# Side-chain changes in a nanobody against GemA

The target is the regulatory protein GemA from Chloroflexota, possibly a single domain of it: MQNTPIQKEIAEQDYQAGFTRVMWFAKQARRRGWKLSDRQLVHEIIQRERAARIREKSSLPMIGAEVRSAAWNHGQADALRTLLRAQRENTKKGL

The starting binder is a 113-residue nanobody: QVQLVESGGGLVQPGRSLRLSCAASGYTIMMNTMAWYRQAPGKQRELVASIEPFGSTNYADSVKGRFTISRDNGKNTVYLQMNSLKPEDTAVYYCNVRGYGYWGQGTQVTVSS

In silico complex, binder last:
């Protein structure tokens, strides 16, 4: 099914918002002197990909609570992957 | 499987207190804003309180000063302390991972003489 230009723009906005939220969390954690471990990052990636699949398959009404789109969850997963790659590169450098 | 289990509800007289718990399994809540919602008969589900990953809280005006949301990431659990309960607090209370559309069965709170 072909998405309209507006639907594509909303999905891109959701993706970027999801990505940005994870980067914000990582920044706040680092300012407090800690970070997610590699295992924690992998776990969060898996949970976001699962959430995205549920949203892609679901037509359930959004009553009483905010429900994030599949695109939001993909953005979060990609940000977590970015953090994981950076942490693995730092480990190789002894940083 | 992600599961949220609410507990601690009951029938109490006005002015009394209850403490609700929400235990999460199959999902680690550390990165998430957590929330309590409630739904009274014939009304829409409404946000009661929320708590950000780093501790910032938000409350519905109707419960400010009486209810306190808290979290224990080590126990993967969120709490709602409800003091000075009123009949208008009567509802089913649900906990929710913000941005996650899972709803447990909730816990009934009834405040009645």
């Amino acid at each position: 099914m072909q998405n309209t230009p507006i639907q594509k723009e909303i999905a891109e906005q959701d993706y970027q918002a999801g990505f940005t939220r994870v980067m914000w969390f990582a920044k706040q954690a680092r300012r407090r002197g800690w970070k997610l471990s590699d295992r924690q990052l992998v776990h969060e990636i898996i949970q976001r990909e699962r959430a995205a699949r549920i949203r892609e398959k679901s037509s359930l009404p959004m009553i009483g609570a905010e429900v994030r789109s599949a695109a939001w969850n993909h953005g979060q997963a990609d940000a977590l992957r970015t953090l994981l790659r950076a942490q693995r590169e730092n480990t190789k450098k002894g940083l | 499987q992600v599961q949220l289990v609410e507990s601690g509800g009951g029938l109490v007289q006005p002015g009394r207190s209850l403490r609700l718990s929400c235990a999460a399994s199959g999902y680690t809540i550390m990165m998430n804003t957590m929330a309590w919602y409630r739904q009274a008969p014939g009304k829409q589900r409404e946000l009661v309180a929320s708590i950000e990953p780093f501790g910032s809280t938000n409350y519905a005006d109707s419960v400010k000063g009486r209810f306190t949301i808290s979290r224990d990431n080590g126990k993967n659990t969120v709490y709602l302390q409800m003091n000075s309960l009123k009949p208008e607090d009567t509802a089913v209370y649900y906990c929710n991972v913000r941005g996650y559309g899972y709803w447990g069965q909730g816990t009934q709170v009834t405040v009645s003489s």

The site is largely helical. The binder's CDR1 and CDR2 lie against a nonpolar patch around target W24, F25, W34 and L36, and CDR1 also reaches the polar H43, Q47 and R48. CDR3 meets a target loop carrying E66 and R68. Numbering is sequential along each chain, with no antibody scheme.

All structures and outcomes here are computed predictions, plausible but unverified by experiment. Each step modifies the incumbent, the best design so far, and is compared with it.

## Step 1: R98K

Binder R98, in CDR3, forms a salt bridge with target E66. Predicted binding improves after R98K, and the variant becomes the incumbent. Lysine keeps the charge but makes no steady target contact, and binder M31 loses its packing on target L36. The contacts do not explain the gain.

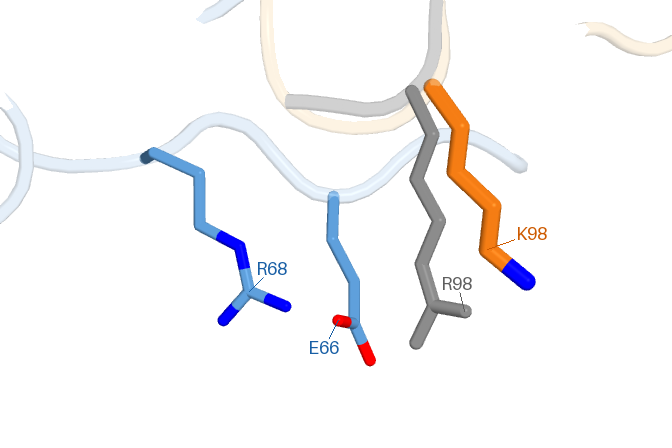
R98K near target E66 and R68, with the old side chain gray, the new one orange and target residues blue. These views use one predicted model apiece and draw its polar contacts as dashes; a bond that most other predictions lack is treated as absent in the text.

## Step 2: G99D

Binder G99, in CDR3, hydrogen-bonds backbone to backbone with target R68. G99D sharply decreases predicted affinity, and no reliable pose emerges. A close backbone pairing may leave little room for a side chain, especially an acid near target E66.

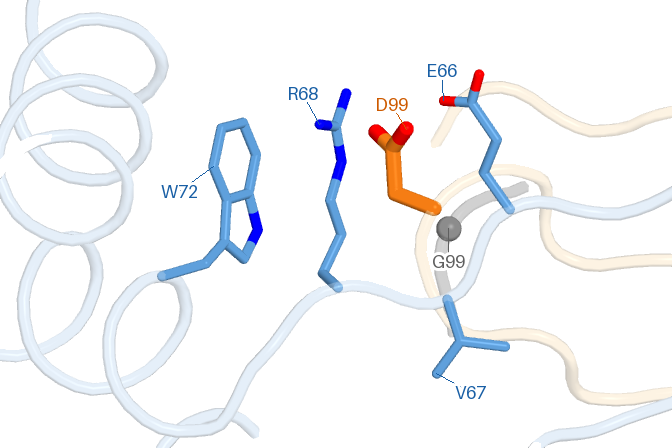
G99D laid onto the earlier pose, with target E66, V67, R68 and W72.

## Step 3: Y100N

In the incumbent, binder Y100 of CDR3 hydrogen-bonds to target R48, N73 and Q76 and packs on A51. Y100N reduces predicted binding. Asparagine only grazes target A51 and N73, and binder F54 loses contact with target W34. The shorter side chain probably cannot span tyrosine's partners.

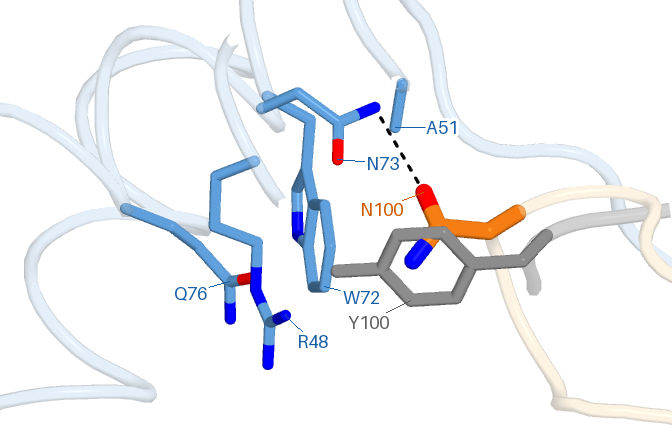
Y100N with target R48, A51, W72, N73 and Q76.

## Step 4: T28L and Y100N

Binder T28, in CDR1, hydrogen-bonds to target H43 and Q47, while Y100 has the contacts just described. Predicted binding deteriorates greatly after T28L with Y100N, and the placement becomes uncertain. The drop exceeds that for Y100N alone, suggesting an added cost from leucine, whose side chain cannot hydrogen-bond.

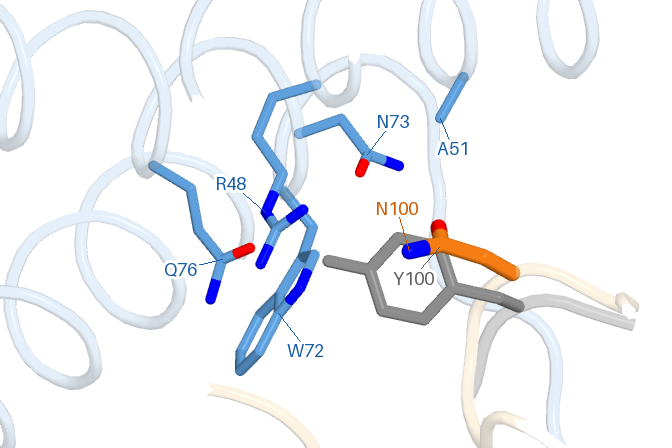
Y100N from this pair, with target R48, A51, W72, N73 and Q76.

## Step 5: P53I and G101P

Binder P53, in CDR2, rests on target F25, and G101, in CDR3, brushes target P61 and V67. Together, P53I and G101P strongly decrease predicted affinity, leaving no dependable pose. Removing or adding a proline alters backbone freedom, so either change could distort its loop.

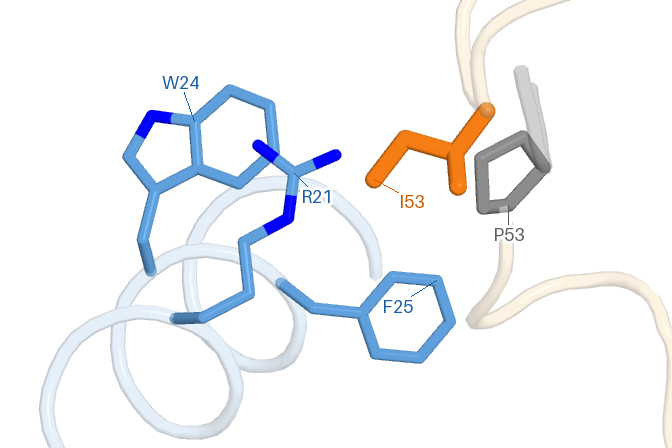
P53I with target R21, W24 and F25.

## Step 6: Y27F

Binder Y27, in CDR1, packs on target Q47 and hydrogen-bonds to R48. Y27F reduces predicted binding severely, and the binder finds no convincing placement. Only the hydroxyl is removed, which points to the bond with target R48 as important.

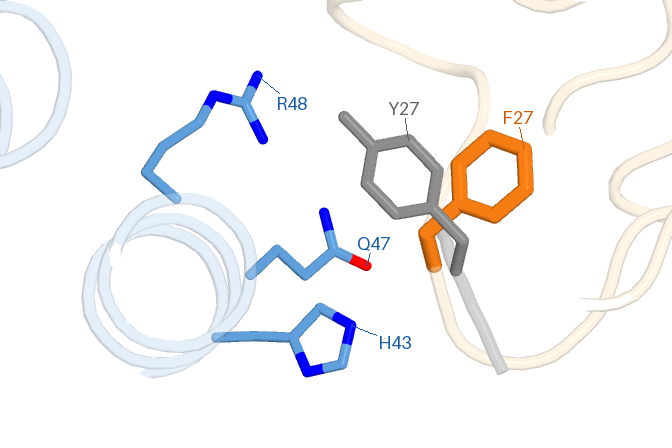
Y27F laid onto the earlier pose, with target H43, Q47 and R48.

## Step 7: F54N

Binder F54, in CDR2, nestles among target W24, F25, Q28, A29, R32 and W34. Modelled binding deteriorates greatly after F54N, with no trustworthy pose. A small amide probably cannot replace a phenyl ring in this aromatic-lined pocket.

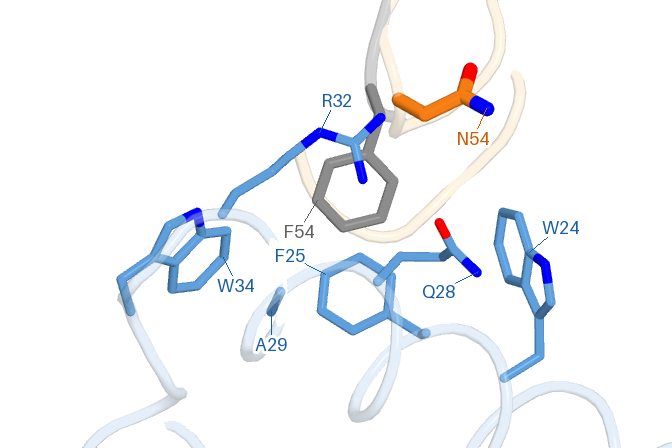
F54N laid onto the earlier pose, with target W24, F25, Q28, A29, R32 and W34.

## Step 8: N96P

Binder N96, at the base of CDR3, has only glancing contact with target A65. N96P sharply decreases expected affinity, and the pose is unresolved. So faint a contact hardly explains this; proline, lacking a backbone NH, may disrupt the strand supporting CDR3.

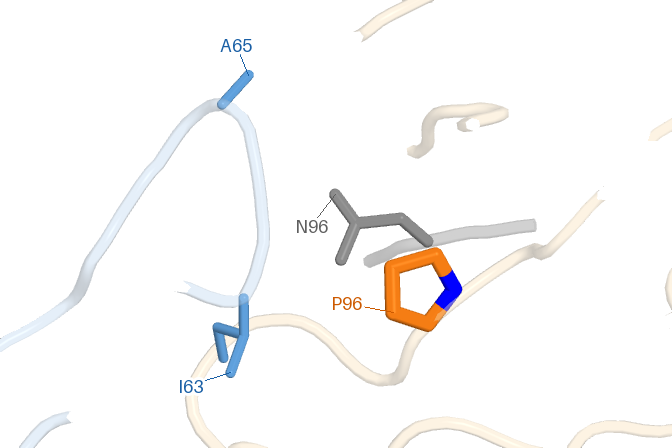
N96P with target I63 and A65.

## Step 9: F54Y and Y102M

Binder F54 occupies the aromatic pocket, while Y102, in CDR3, lightly touches target A51. F54Y with Y102M greatly reduces predicted binding and yields no reliable complex. The added hydroxyl may crowd the pocket, or methionine may support CDR3 poorly; the two effects cannot be separated.

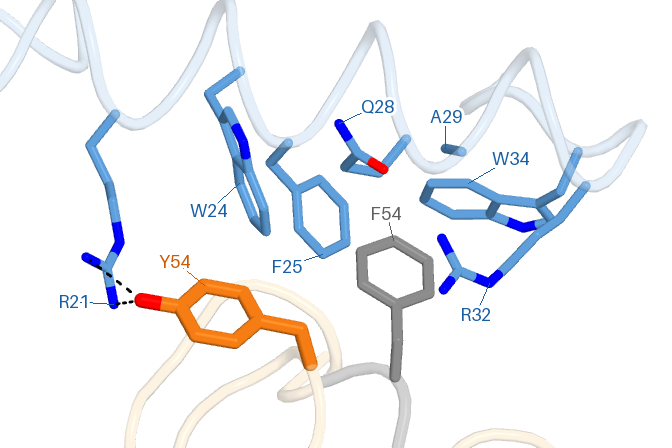
F54Y with target R21, W24, F25, Q28, A29, R32 and W34.

## Step 10: G99N

Binder G99 pairs with the backbone of target R68. Predicted binding deteriorates after G99N. Asparagine makes backbone bonds to target E66 and R68 and packs on R68 and W72, while binder K98 gains a salt bridge to target E66. However, binder Y27 loses its bond to target R48. Accommodating a side chain here may cost more elsewhere than it gains locally.

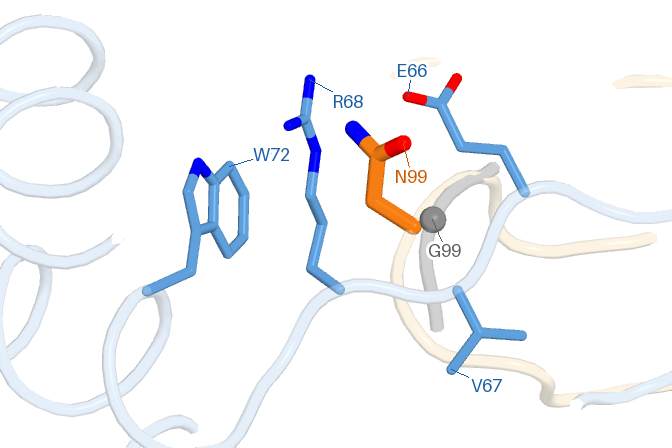
G99N with target E66, V67, R68 and W72.

## Step 11: F54V

Binder F54 reaches across its pocket to target A29 and W34. F54V strongly decreases predicted affinity. Valine still touches target W24, F25, Q28 and R32 but misses A29 and W34. Binder N32 gains a hydrogen bond to target R48, and binder T28 loses its backbone bond to target Q47. Being nonpolar seems insufficient without the size to fill the pocket.

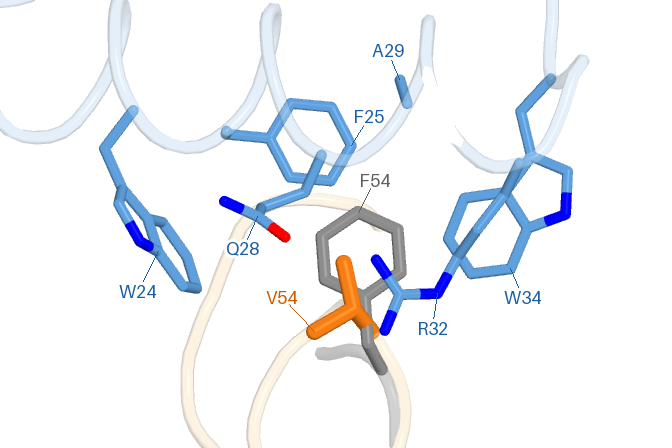
F54V with target W24, F25, Q28, A29, R32 and W34.

## Step 12: T28Y and G99L

Binder T28 bonds to target H43 and Q47, and binder G99 to the target R68 backbone. T28Y with G99L greatly reduces modelled binding, and the pose shifts. The tyrosine bonds to target R39 and packs on Q40 and H43, while the leucine lies against target R48. Binder Y27 loses its bond to R48, and framework W103 leaves target A65. Added bulk at either position could be displacing the binder.

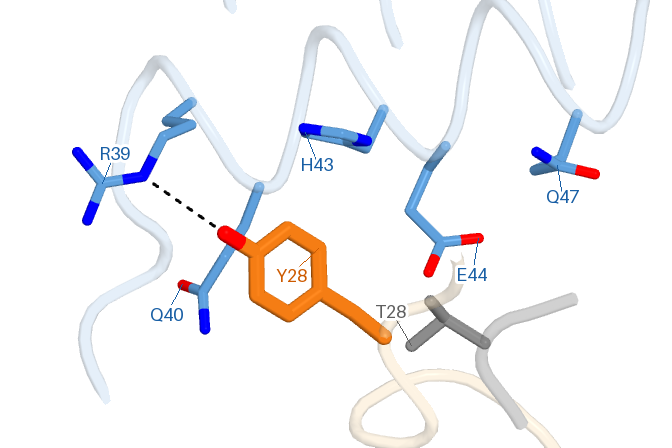
T28Y with target R39, Q40, H43, E44 and Q47.

## Step 13: F54D

Binder F54 packs against target W24, F25, W34 and their neighbours. Predicted binding deteriorates severely after F54D, without a credible pose. Aspartate gives up the ring, and burying its charge is probably costly despite the nearby target R32.

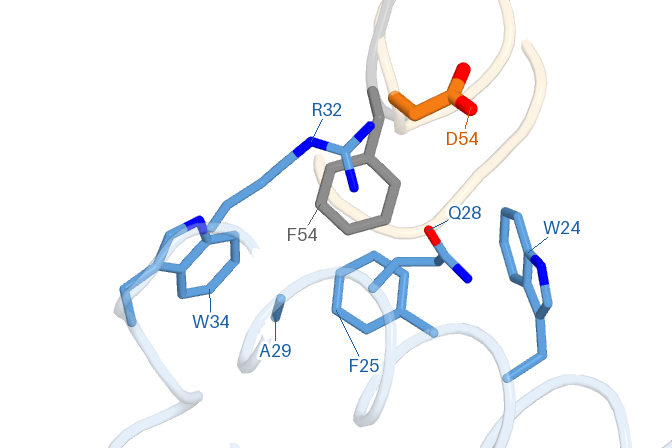
F54D laid onto the earlier pose, with target W24, F25, Q28, A29, R32 and W34.

## Step 14: Y27D

Binder Y27 lies on target Q47 and bonds to R48. Y27D sharply decreases computed affinity, and no placement is dependable. Aspartate can pair with arginine, but here it is probably too short and may be repelled by target E44.

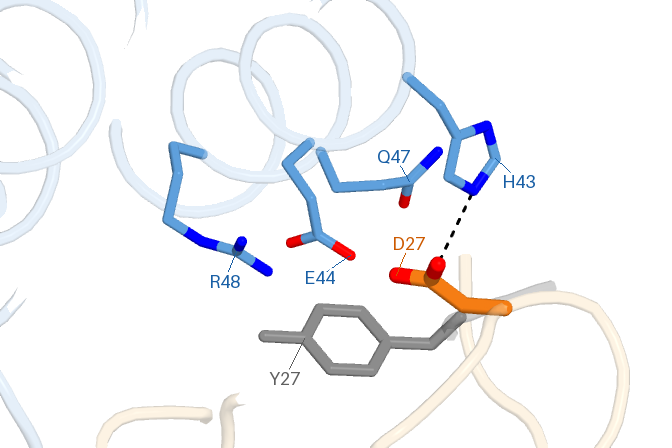
Y27D with target H43, E44, Q47 and R48.

## Step 15: Y27S

Binder Y27 offers a ring to target Q47 and a hydrogen bond to R48. Y27S, which keeps a hydroxyl, greatly reduces predicted binding. Serine bonds to target E44 instead. Binder V2 now packs on target Q47 and binder K98 forms a salt bridge with target E66, but binder T28 loses its backbone bond to Q47. Taken with Y27F and Y27D, this suggests the position needs both tyrosine's reach and its hydroxyl.

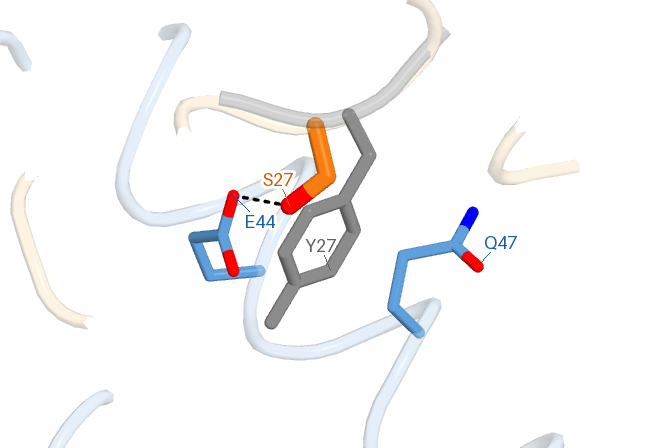
Y27S with target E44 and Q47, the old binder laid onto the new pose.

## Step 16: N32D

Binder N32, in CDR1, makes only marginal contact with target R48. Predicted binding improves after N32D, which joins R98K in the incumbent. Aspartate forms a salt bridge with R48. The likely advantage is a complementary charge added with almost no change in shape.

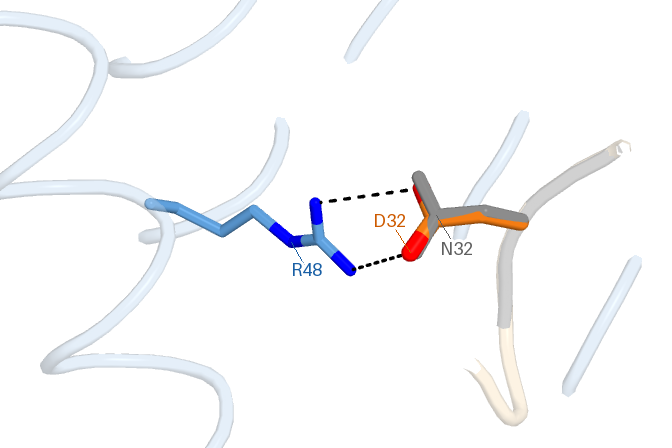
N32D with target R48.

## Step 17: M30I and Y100N

Binder M30, in CDR1, packs on target W34 and L36, and binder Y100 contacts target R48, A51, N73 and Q76. Together, M30I and Y100N increase predicted affinity, and both are kept. Isoleucine retains methionine's partners, while asparagine bonds to target N73. Binder M31 gains a backbone bond to target R21 and packing on L36, although binder D32 now sits near the like-charged target E44.

Y100N was unfavorable before N32D was present. Perhaps D32 makes tyrosine's bond to target R48 dispensable, or isoleucine seats CDR1 better. Neither change is tested alone in this background, so the credit stays with the pair.

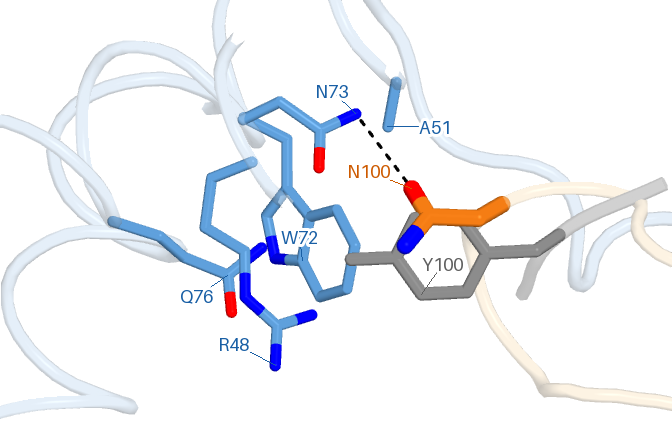
Y100N from this pair, with target R48, A51, W72, N73 and Q76.

## The resulting design

The best design carries M30I, N32D, R98K and Y100N: QVQLVESGGGLVQPGRSLRLSCAASGYTIIMDTMAWYRQAPGKQRELVASIEPFGSTNYADSVKGRFTISRDNGKNTVYLQMNSLKPEDTAVYYCNVKGNGYWGQGTQVTVSS

It is predicted to bind far better than the start, with a confidently modelled interface. Here binder K98 does form a salt bridge with target E66, and binder Y102 packs on target I54.

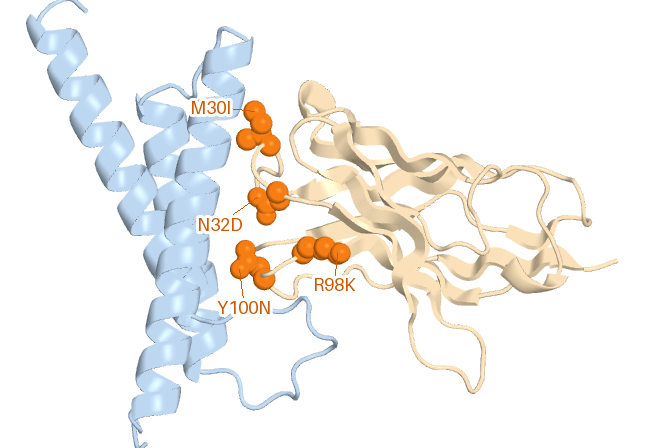
The final complex, with the target pale blue, the binder pale orange and side chains that differ from the start as orange spheres.

## What GemA asks of a binder

On the target's nonpolar patch, the predictions favor phenylalanine at binder position 54, filling the pocket around target W24, F25 and W34. Binder I30, M31 and P53 supply neighbouring hydrophobic packing.

On the polar face, they favor tyrosine at binder 27 and aspartate at 32, both engaging target R48, with threonine at 28 bonding to target H43 and Q47. In CDR3, they favor lysine at 98 near target E66 and glycine at 99 against the target R68 backbone. Asparagine at 100 is favored only in the company of I30 and D32.

The predictions argue against small replacements at binder 54, loss of tyrosine's ring or hydroxyl at 27, a side chain at 99, and proline at 96. Bulk at 28 is also suspect, though it is tried only alongside other changes.